The target is the virus tail fibre assembly protein, lambda gpK, from Humidesulfovibrio mexicanus: MYARIIDGRVAERTEKMPALGETECALIVEVDADVQVGWLWTPEGCVAPTAPPAPDPNAAIDAEILALEATVTQRRLREALLTDEGKTWLAEVEARIAALRTARA

The starting binder is a nanobody (VHH): QVQLVESGGGLVQAGGSLRLSCAASRSIEGISLMGWYRQAPGKQRELVADILRSGVGIYADSVKGRFTIARDNAKNTAYLQMNSLKPEDTAVYYCNAVQTENDGEMLWGQGTQVTVSS

A model of the two together, with the target as the first chain:
């Protein structure tokens, strides 16, 4: 198994040694069969990345929680204390934040 | 002023399907969430599904795998596909939208009845 290394990572895998262009500054190394695209390469071998290359599946949820929390201003809190409409609004915002938190993986 | 207009409710036999639509009457630039709540008689209103601006959908446990929410941002419309309906899904379904960029203002649809007969 061979891997093409670009920017310190496994960029592609192949069973045959790939041909290189004369101007290509690519590192081709023989690797174990379990090495995957995106793994880090070092002189000692390939290392599976810790989670940073994968998108965080929760990022959109967390951004929305933050946006909702930002709507709970001092004015909104005072309205919740003083009016039925404000209480209802706050309860619904809190319910959505809770649902988003529960939906996180 | 933005209004939500719901459609697609009705009577269906258990195991059947319905598709609810919720269209905003005007462009809604600040809407971060669109979704559906439901309220059965004598119960509190509960979240059924939400869809984020990004297209990520979230679902109540009771509807996961049966309901699918989708959002057409160009039309400011949300759709709730309800499959494998059960009598316990009987409720008034309310569309809701949150305008986080407009001080968190919430918009509610008029409600549409969904009745699932056994």

The site is a helical surface of the target where charged and nonpolar residues mix. Target Arg96 forms a salt bridge with binder Asp50 and a hydrogen bond with binder Asn96, while target Glu92 pairs with framework Arg45. The binder's CDR1 meets target Glu64, and its CDR2 covers Ala60, Ile61, Leu100 and Ala103. CDR3 lies across target Ala67, Leu68 and Thr71 and reaches Arg76 and Trp89.

All structures and binding effects here are computed estimates, and none has been tested by experiment. Residues are numbered sequentially along each chain, without an antibody scheme. Each mutant is compared with the parent sequence, meaning the best design up to that point.

## Mutant 1

Q: What does Leu52Lys do in the binder's CDR2?

A: Predicted affinity decreases sharply. Leu52 rests against target Ala60, Ile61 and Glu64, and with lysine the binder has no reliable placement. Burying a charge beside the nonpolar residues probably costs more than any attraction to Glu64 repays. The starting design remains the parent sequence.

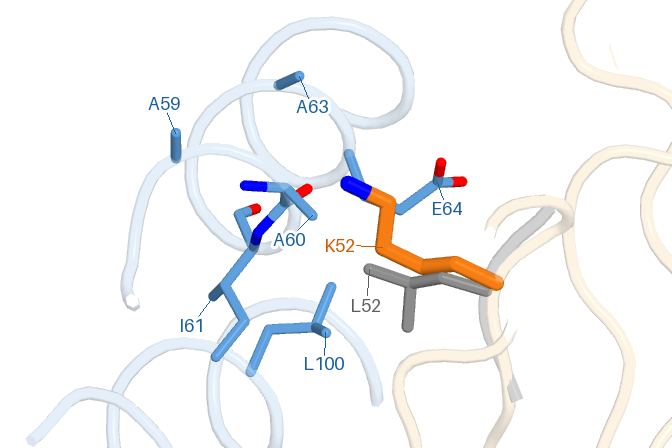
Leu52Lys is laid onto the parent's pose, with the old side chain gray, the new one orange and target residues, including Ala60, Ile61 and Glu64, blue. These views use one predicted model apiece and draw its polar contacts as dashes; only those that persist from model to model count as bonds in the text.

## Mutant 2

Q: How does the binder fare with Ser32Arg/Val98Ile, in CDR1 and CDR3?

A: Predicted binding is improved, and this becomes the parent sequence. Ser32 offers target Glu64 a hydrogen bond, whereas Arg32 lies against it and forms a salt bridge. Ile98 keeps valine's contact with target Arg96 and also reaches Leu68. Framework Tyr37 and Leu47 gain contacts with target Glu92 and Ala95, respectively. Both swaps plausibly help, but this comparison cannot divide the credit.

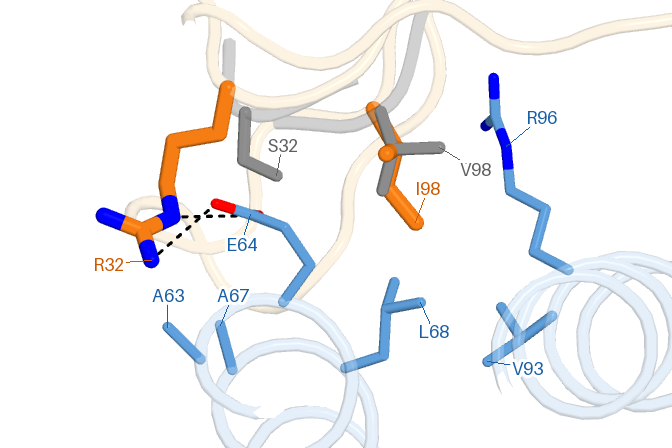
Ser32Arg/Val98Ile is shown with target Glu64, Leu68 and Arg96.

## Mutant 3

Q: What happens when Gly104Ala adds a methyl group to CDR3?

A: The mutant is much less likely to bind, by the model. The backbone of Gly104 hydrogen-bonds to target Trp89, while the alanine version yields no convincing complex. The loop may need the close approach or unusual backbone angles that glycine allows.

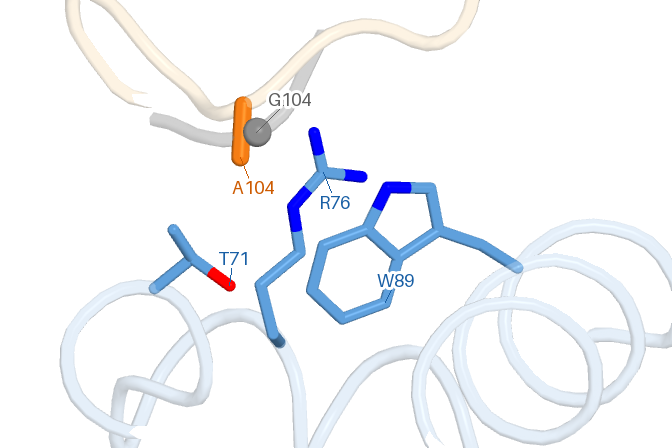
Gly104Ala appears beside target Thr71, Arg76 and Trp89.

## Mutant 4

Q: What is the effect of a neutral amide in CDR1, with Arg32Asn?

A: Predicted binding is greatly reduced. Asn32 still touches target Glu64, but a hydrogen bond replaces the salt bridge, and binder Tyr37 and Leu47 lose their contacts with target Glu92 and Ala95. This single swap suggests that arginine's charge and reach matter in their own right.

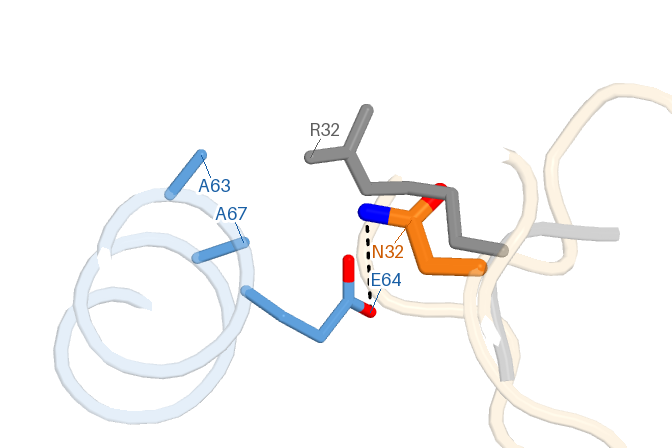
Arg32Asn is drawn with target Ala63, Glu64 and Ala67.

## Mutant 5

Q: What comes of Gly35Asn/Leu52Val, enlarging a CDR1 residue and shortening one in CDR2?

A: The pair is expected to reduce affinity substantially. Asn35 presses against target Arg96, which glycine only grazes. Val52 keeps contact with target Glu64 but loses Ala60 and Ile61. That lost nonpolar packing is a plausible cause, although crowding around Arg96 could also contribute.

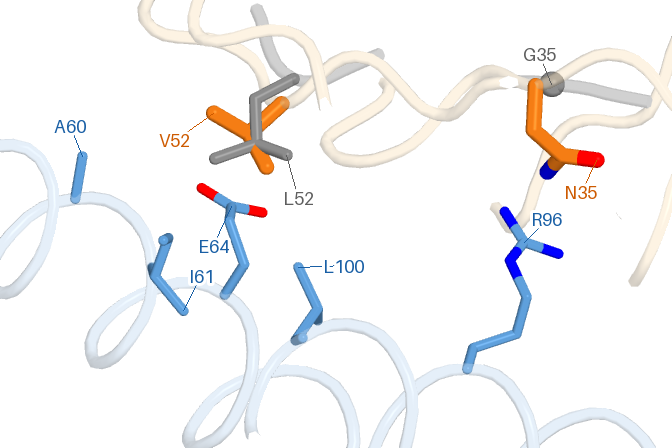
Gly35Asn/Leu52Val is shown among target Ala60, Ile61, Glu64 and Arg96.

## Mutant 6

Q: How does CDR3 respond to an aromatic ring, with Gly104Tyr?

A: There is a large decrease in predicted affinity. In place of a pose with the glycine backbone bonded to target Trp89, the model finds no dependable arrangement. Since small and large replacements fare alike, having any side chain here may be the problem.

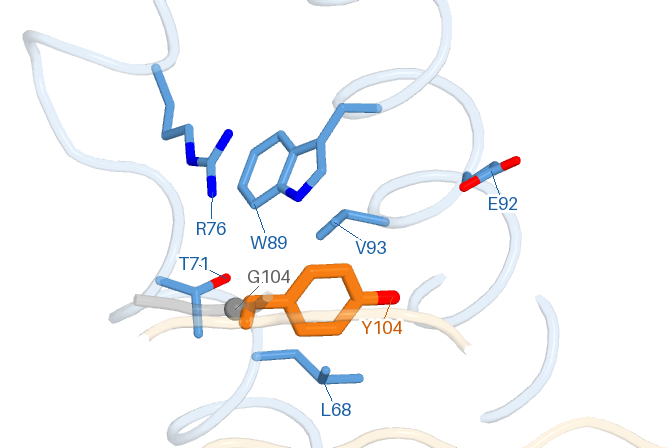
Gly104Tyr appears with target Thr71, Arg76, Trp89 and their neighbors.

## Mutant 7

Q: What about Gly35Tyr/Leu52Ile, in CDR1 and CDR2?

A: Predicted affinity decreases. Tyr35 goes beyond glycine's glancing contact, lying against target Arg96 and hydrogen-bonding to Glu92, and Ile52 keeps leucine's partners. Elsewhere contacts are both gained and lost, and binder Tyr37 gives up its bond to the backbone of target Glu92. The contacts do not clearly explain the decline, and neither swap is tested alone.

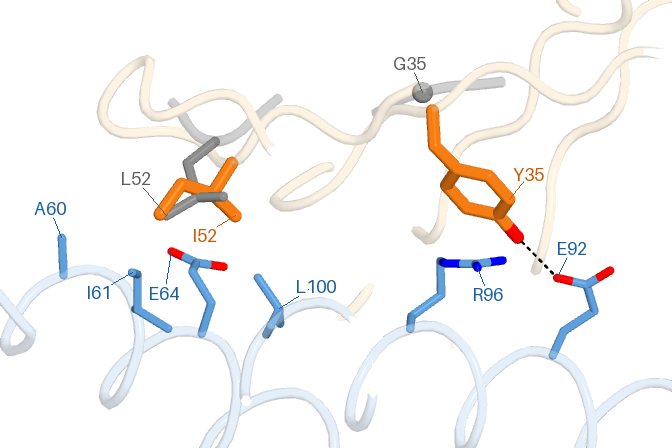
Gly35Tyr/Leu52Ile is drawn with target Ile61, Glu64, Glu92 and Arg96.

## Mutant 8

Q: What does Ile58Asp do by placing an acid in CDR2?

A: It makes binding far less likely, by the model, and leaves the binder's position uncertain. Ile58 covers target Ala99, Leu100 and Ala103. A carboxylate would have to shed water to sit on these nonpolar side chains, probably with little in return.

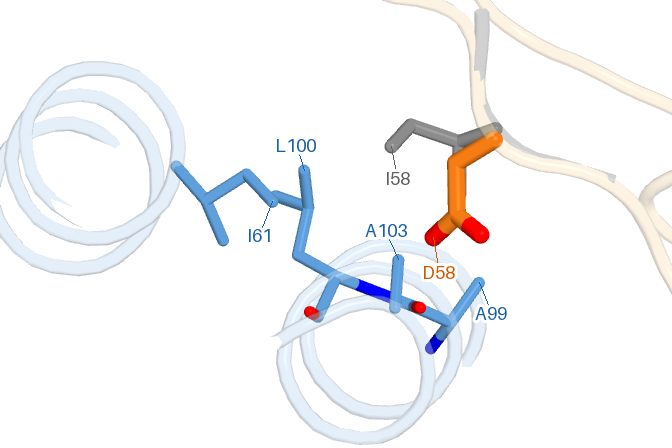
Ile58Asp is laid onto the parent's pose near target Ala99, Leu100 and Ala103.

## Mutant 9

Q: What follows from Asn96Tyr, at the base of the binder's CDR3?

A: Predicted binding is strongly reduced. Binder Asn96 hydrogen-bonds to target Arg96, and the tyrosine mutant has no trustworthy pose. Several binder side chains already surround that arginine, so there may be no room for a ring.

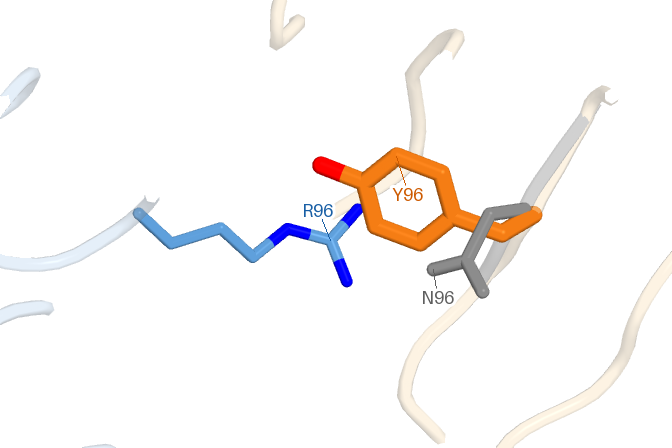
Binder Asn96Tyr is overlaid on the parent's pose beside target Arg96.

## Mutant 10

Q: How does proline perform in CDR1, with Arg32Pro?

A: Predicted affinity falls steeply. Pro32 scarcely reaches target Glu64, so arginine's packing and salt bridge are gone. Binder Arg53 pairs with Glu64 instead, but a positive charge supplied from there apparently does not make up for the swap.

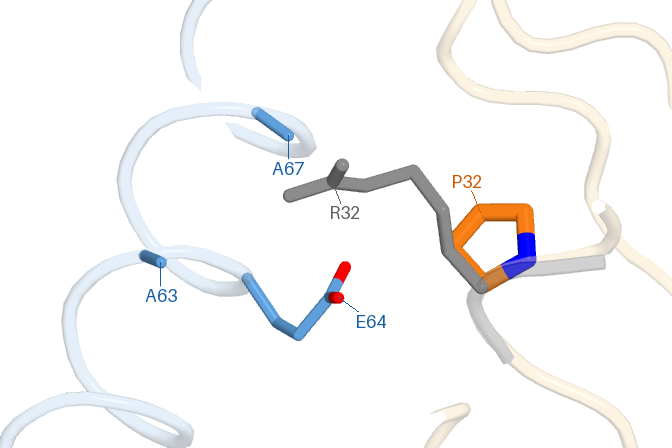
Arg32Pro is shown next to target Ala63, Glu64 and Ala67.

## Mutant 11

Q: What results from Ile98Phe, a larger nonpolar residue in CDR3?

A: The swap is expected to reduce affinity greatly. Ile98 touches target Leu68 and Arg96, while Phe98 keeps Leu68 but trades Arg96 for Thr71. Binder Thr100 also loses its contact with Leu68. The ring seems too bulky for the space isoleucine occupies.

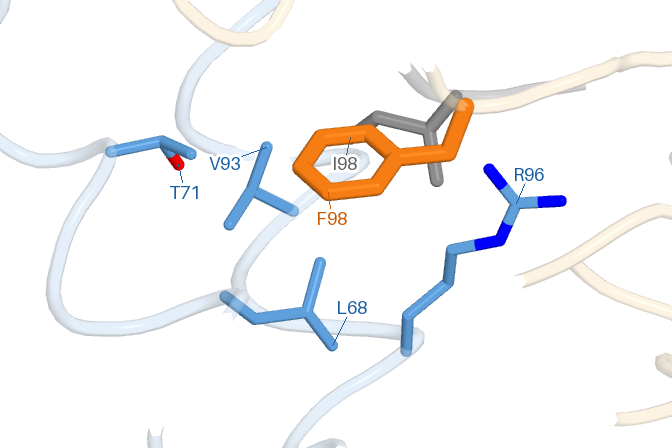
Ile98Phe appears among target Leu68, Thr71, Val93 and Arg96.

## Mutant 12

Q: What happens when Ile58Val trims a carbon from CDR2?

A: Predicted affinity increases, and Val58 joins Arg32 and Ile98 in the parent sequence. Valine stays against target Leu100 and Ala103 but no longer touches Ala99. No new contact explains the gain. A smaller side chain that is still nonpolar may simply fit this patch more easily.

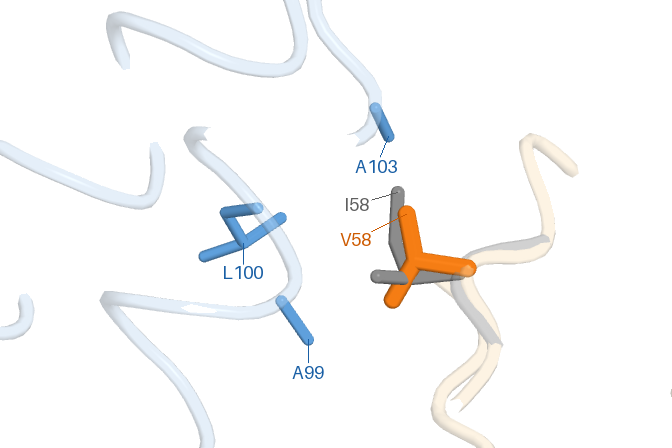
Ile58Val is shown with target Ala99, Leu100 and Ala103, with the old binder laid onto the new pose.

## Mutant 13

Q: What is the effect of Arg32Asp/Val56Tyr, reversing a CDR1 charge and adding a CDR2 ring?

A: Predicted binding is much reduced. Asp32 puts a negative charge close to target Glu64, where arginine makes a salt bridge, and the binder shifts. Tyr56 reaches target Pro57, whereas valine has no consistent partner. Repulsion is the likelier cause given the other swaps at 32, but the tyrosine's own effect is unknown.

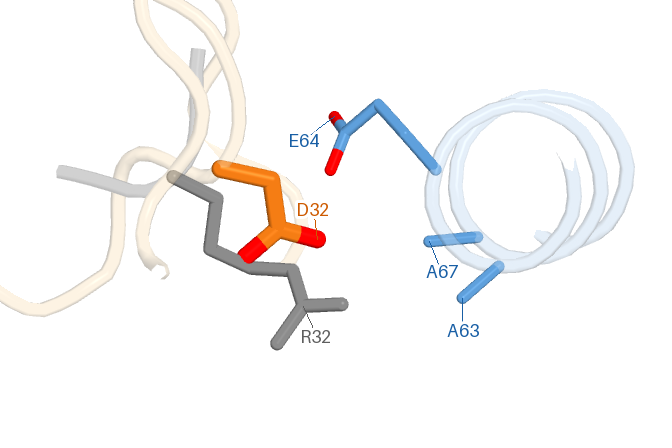
Arg32Asp is drawn beside target Ala63, Glu64 and Ala67.

## Mutant 14

Q: How does Arg32Phe fare, exchanging charge for an aromatic surface in CDR1?

A: By the model, this mutant is far less likely to bind. Phe32 spreads over target Glu64, Ala67 and Leu68 but cannot form the salt bridge. The binder moves, and its Tyr37 loses target Glu92. Broader packing appears to be a poor substitute for the charge pair.

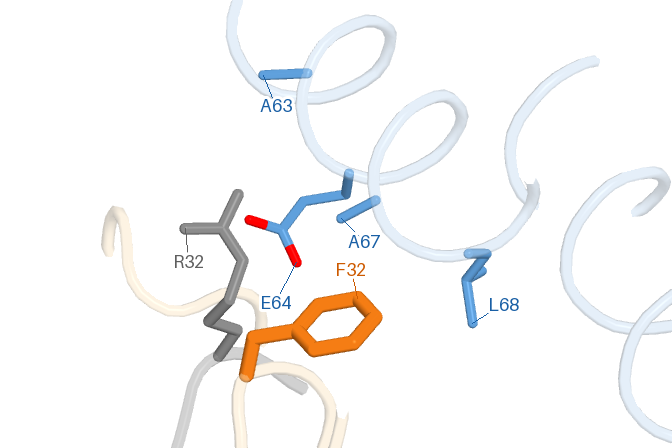
Arg32Phe appears with target Glu64, Ala67 and Leu68.

## Mutant 15

Q: What does a small hydroxyl side chain do in CDR1, with Arg32Thr?

A: Predicted affinity decreases markedly. Thr32 hydrogen-bonds to target Glu64, much like the starting serine, but the salt bridge is lost and the pose changes. As with asparagine, a neutral hydrogen bond does not seem to replace arginine's interaction.

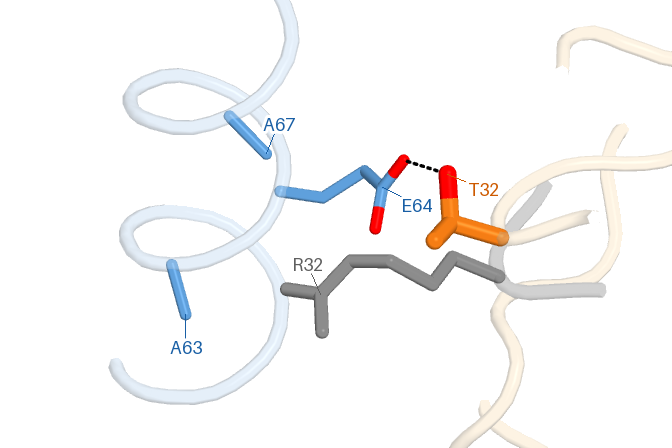
Arg32Thr is shown with target Ala63, Glu64 and Ala67.

## Mutant 16

Q: What comes of Leu33Glu/Thr100Leu, in CDR1 and CDR3?

A: Together they are expected to reduce affinity severely. In the parent sequence, Leu33 touches target Leu68, and Thr100 touches target Ala67 and Thr71. The mutant cannot be placed reliably. An acid facing Leu68 and near Glu64 is a reasonable suspect, though the two swaps cannot be separated.

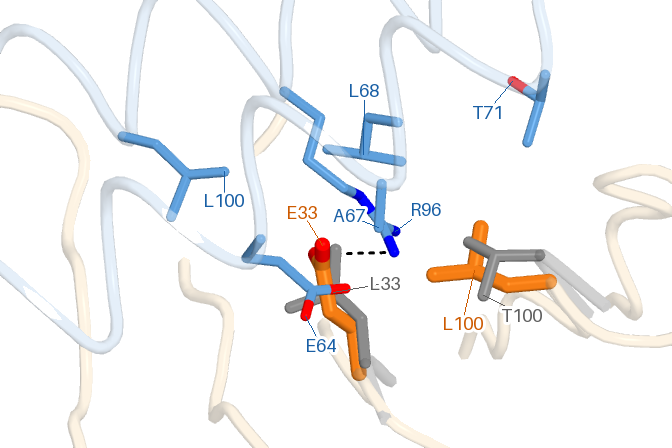
Leu33Glu/Thr100Leu is drawn among target Glu64, Ala67, Leu68 and Thr71.

## Mutant 17

Q: How does CDR3 respond to Ile98Glu/Asp103Ser?

A: Predicted binding is greatly reduced, and no well-defined complex emerges. Glu98 puts a charge where isoleucine lies against target Leu68 and Arg96. Ser103 removes the acid that pairs with target Arg75, at a position whose backbone also bonds to target Arg76. Either change could be responsible.

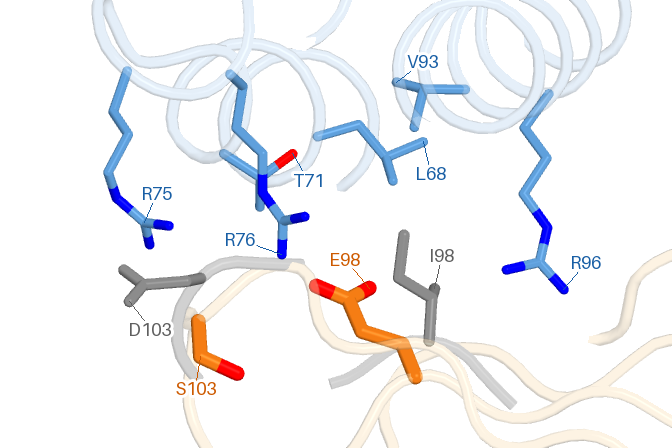
Ile98Glu/Asp103Ser appears with target Leu68, Arg75, Arg76 and Arg96.

## Mutant 18

Q: What does Leu52Tyr do in CDR2?

A: It brings a large drop in predicted affinity. Tyr52 keeps target Glu64 but leaves Ala60 and Ile61 for Leu68 and Leu100. The binder repositions, and its Ile98 loses Leu68. The ring probably cannot fit leucine's place without disturbing its neighbors.

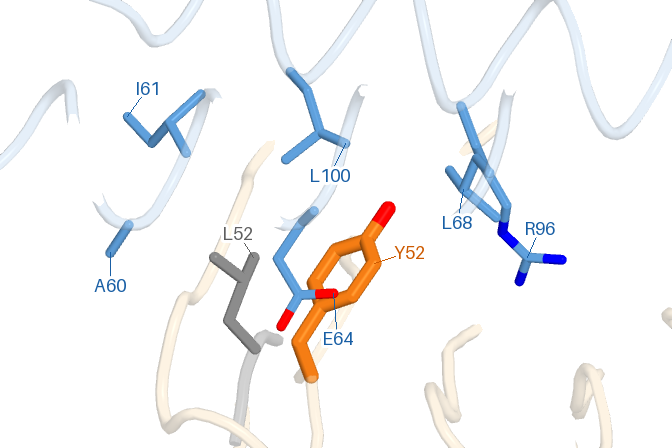
Leu52Tyr is shown among target Ala60, Ile61, Glu64, Leu68 and Leu100.

## Mutant 19

Q: What does Thr100Tyr do in CDR3?

A: It is expected to enhance affinity, and it enters the parent sequence. Tyr100 retains threonine's contacts with target Ala67 and Thr71, extends over Leu68 and Glu64, and hydrogen-bonds to Glu64. Binder Leu33 gains contacts with target Glu64 and Arg96, and binder Val56 with target Ile61. Tyrosine likely suits this spot because its ring covers nonpolar helix surface while its hydroxyl reaches the acid.

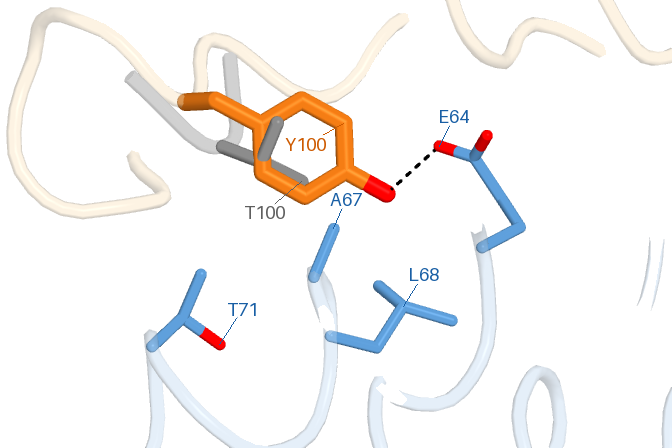
Thr100Tyr is drawn with target Glu64, Ala67, Leu68 and Thr71.

## The design and its target

The best design overall is mutant 19, which carries Ser32Arg/Ile58Val/Val98Ile/Thr100Tyr. Its predicted binding is greatly improved over the start.

Its sequence is: QVQLVESGGGLVQAGGSLRLSCAASRSIEGIRLMGWYRQAPGKQRELVADILRSGVGVYADSVKGRFTIARDNAKNTAYLQMNSLKPEDTAVYYCNAIQYENDGEMLWGQGTQVTVSS

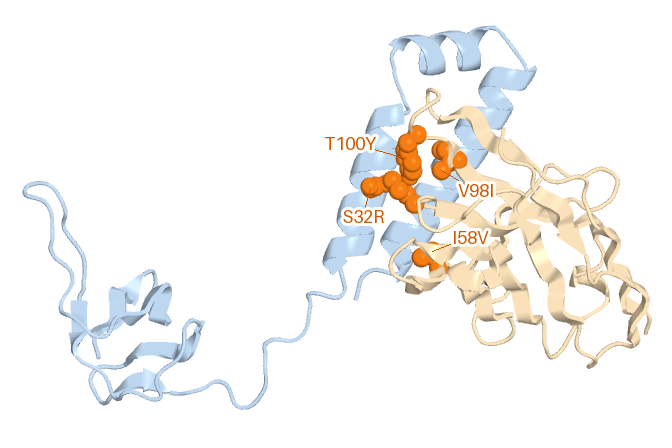
The whole final complex shows the target in pale blue and the binder in pale orange, with side chains that differ from the start as orange spheres.

The predictions favor a binder that matches the target's charges and fits closely over the nonpolar surface between them. The best-supported preference is arginine at binder position 32, paired with target Glu64, with tyrosine at 100 bonding to the same acid and covering the adjacent helix. Aliphatic side chains of modest size are favored for packing: leucine at 52, valine at 58 and isoleucine at 98, although the last is never compared with valine in isolation.

The modeled interface also keeps binder Asp50 and Asn96 on target Arg96, binder Tyr37 and Arg45 on target Glu92, and binder Asp103 and Glu105 on target Arg75 and Arg76. Of these binder residues, only Asn96 is swapped on its own. Glycine is favored at 104, where the backbone meets target Trp89.

The predictions disfavor removing the positive charge at 32, adding a side chain at 104, placing charges at the packing positions 52 and 58, and putting aromatic rings at 52, 96 or 98. Acids at 33 and 98 and larger residues at 35 also look unfavorable, though that evidence comes only from paired swaps.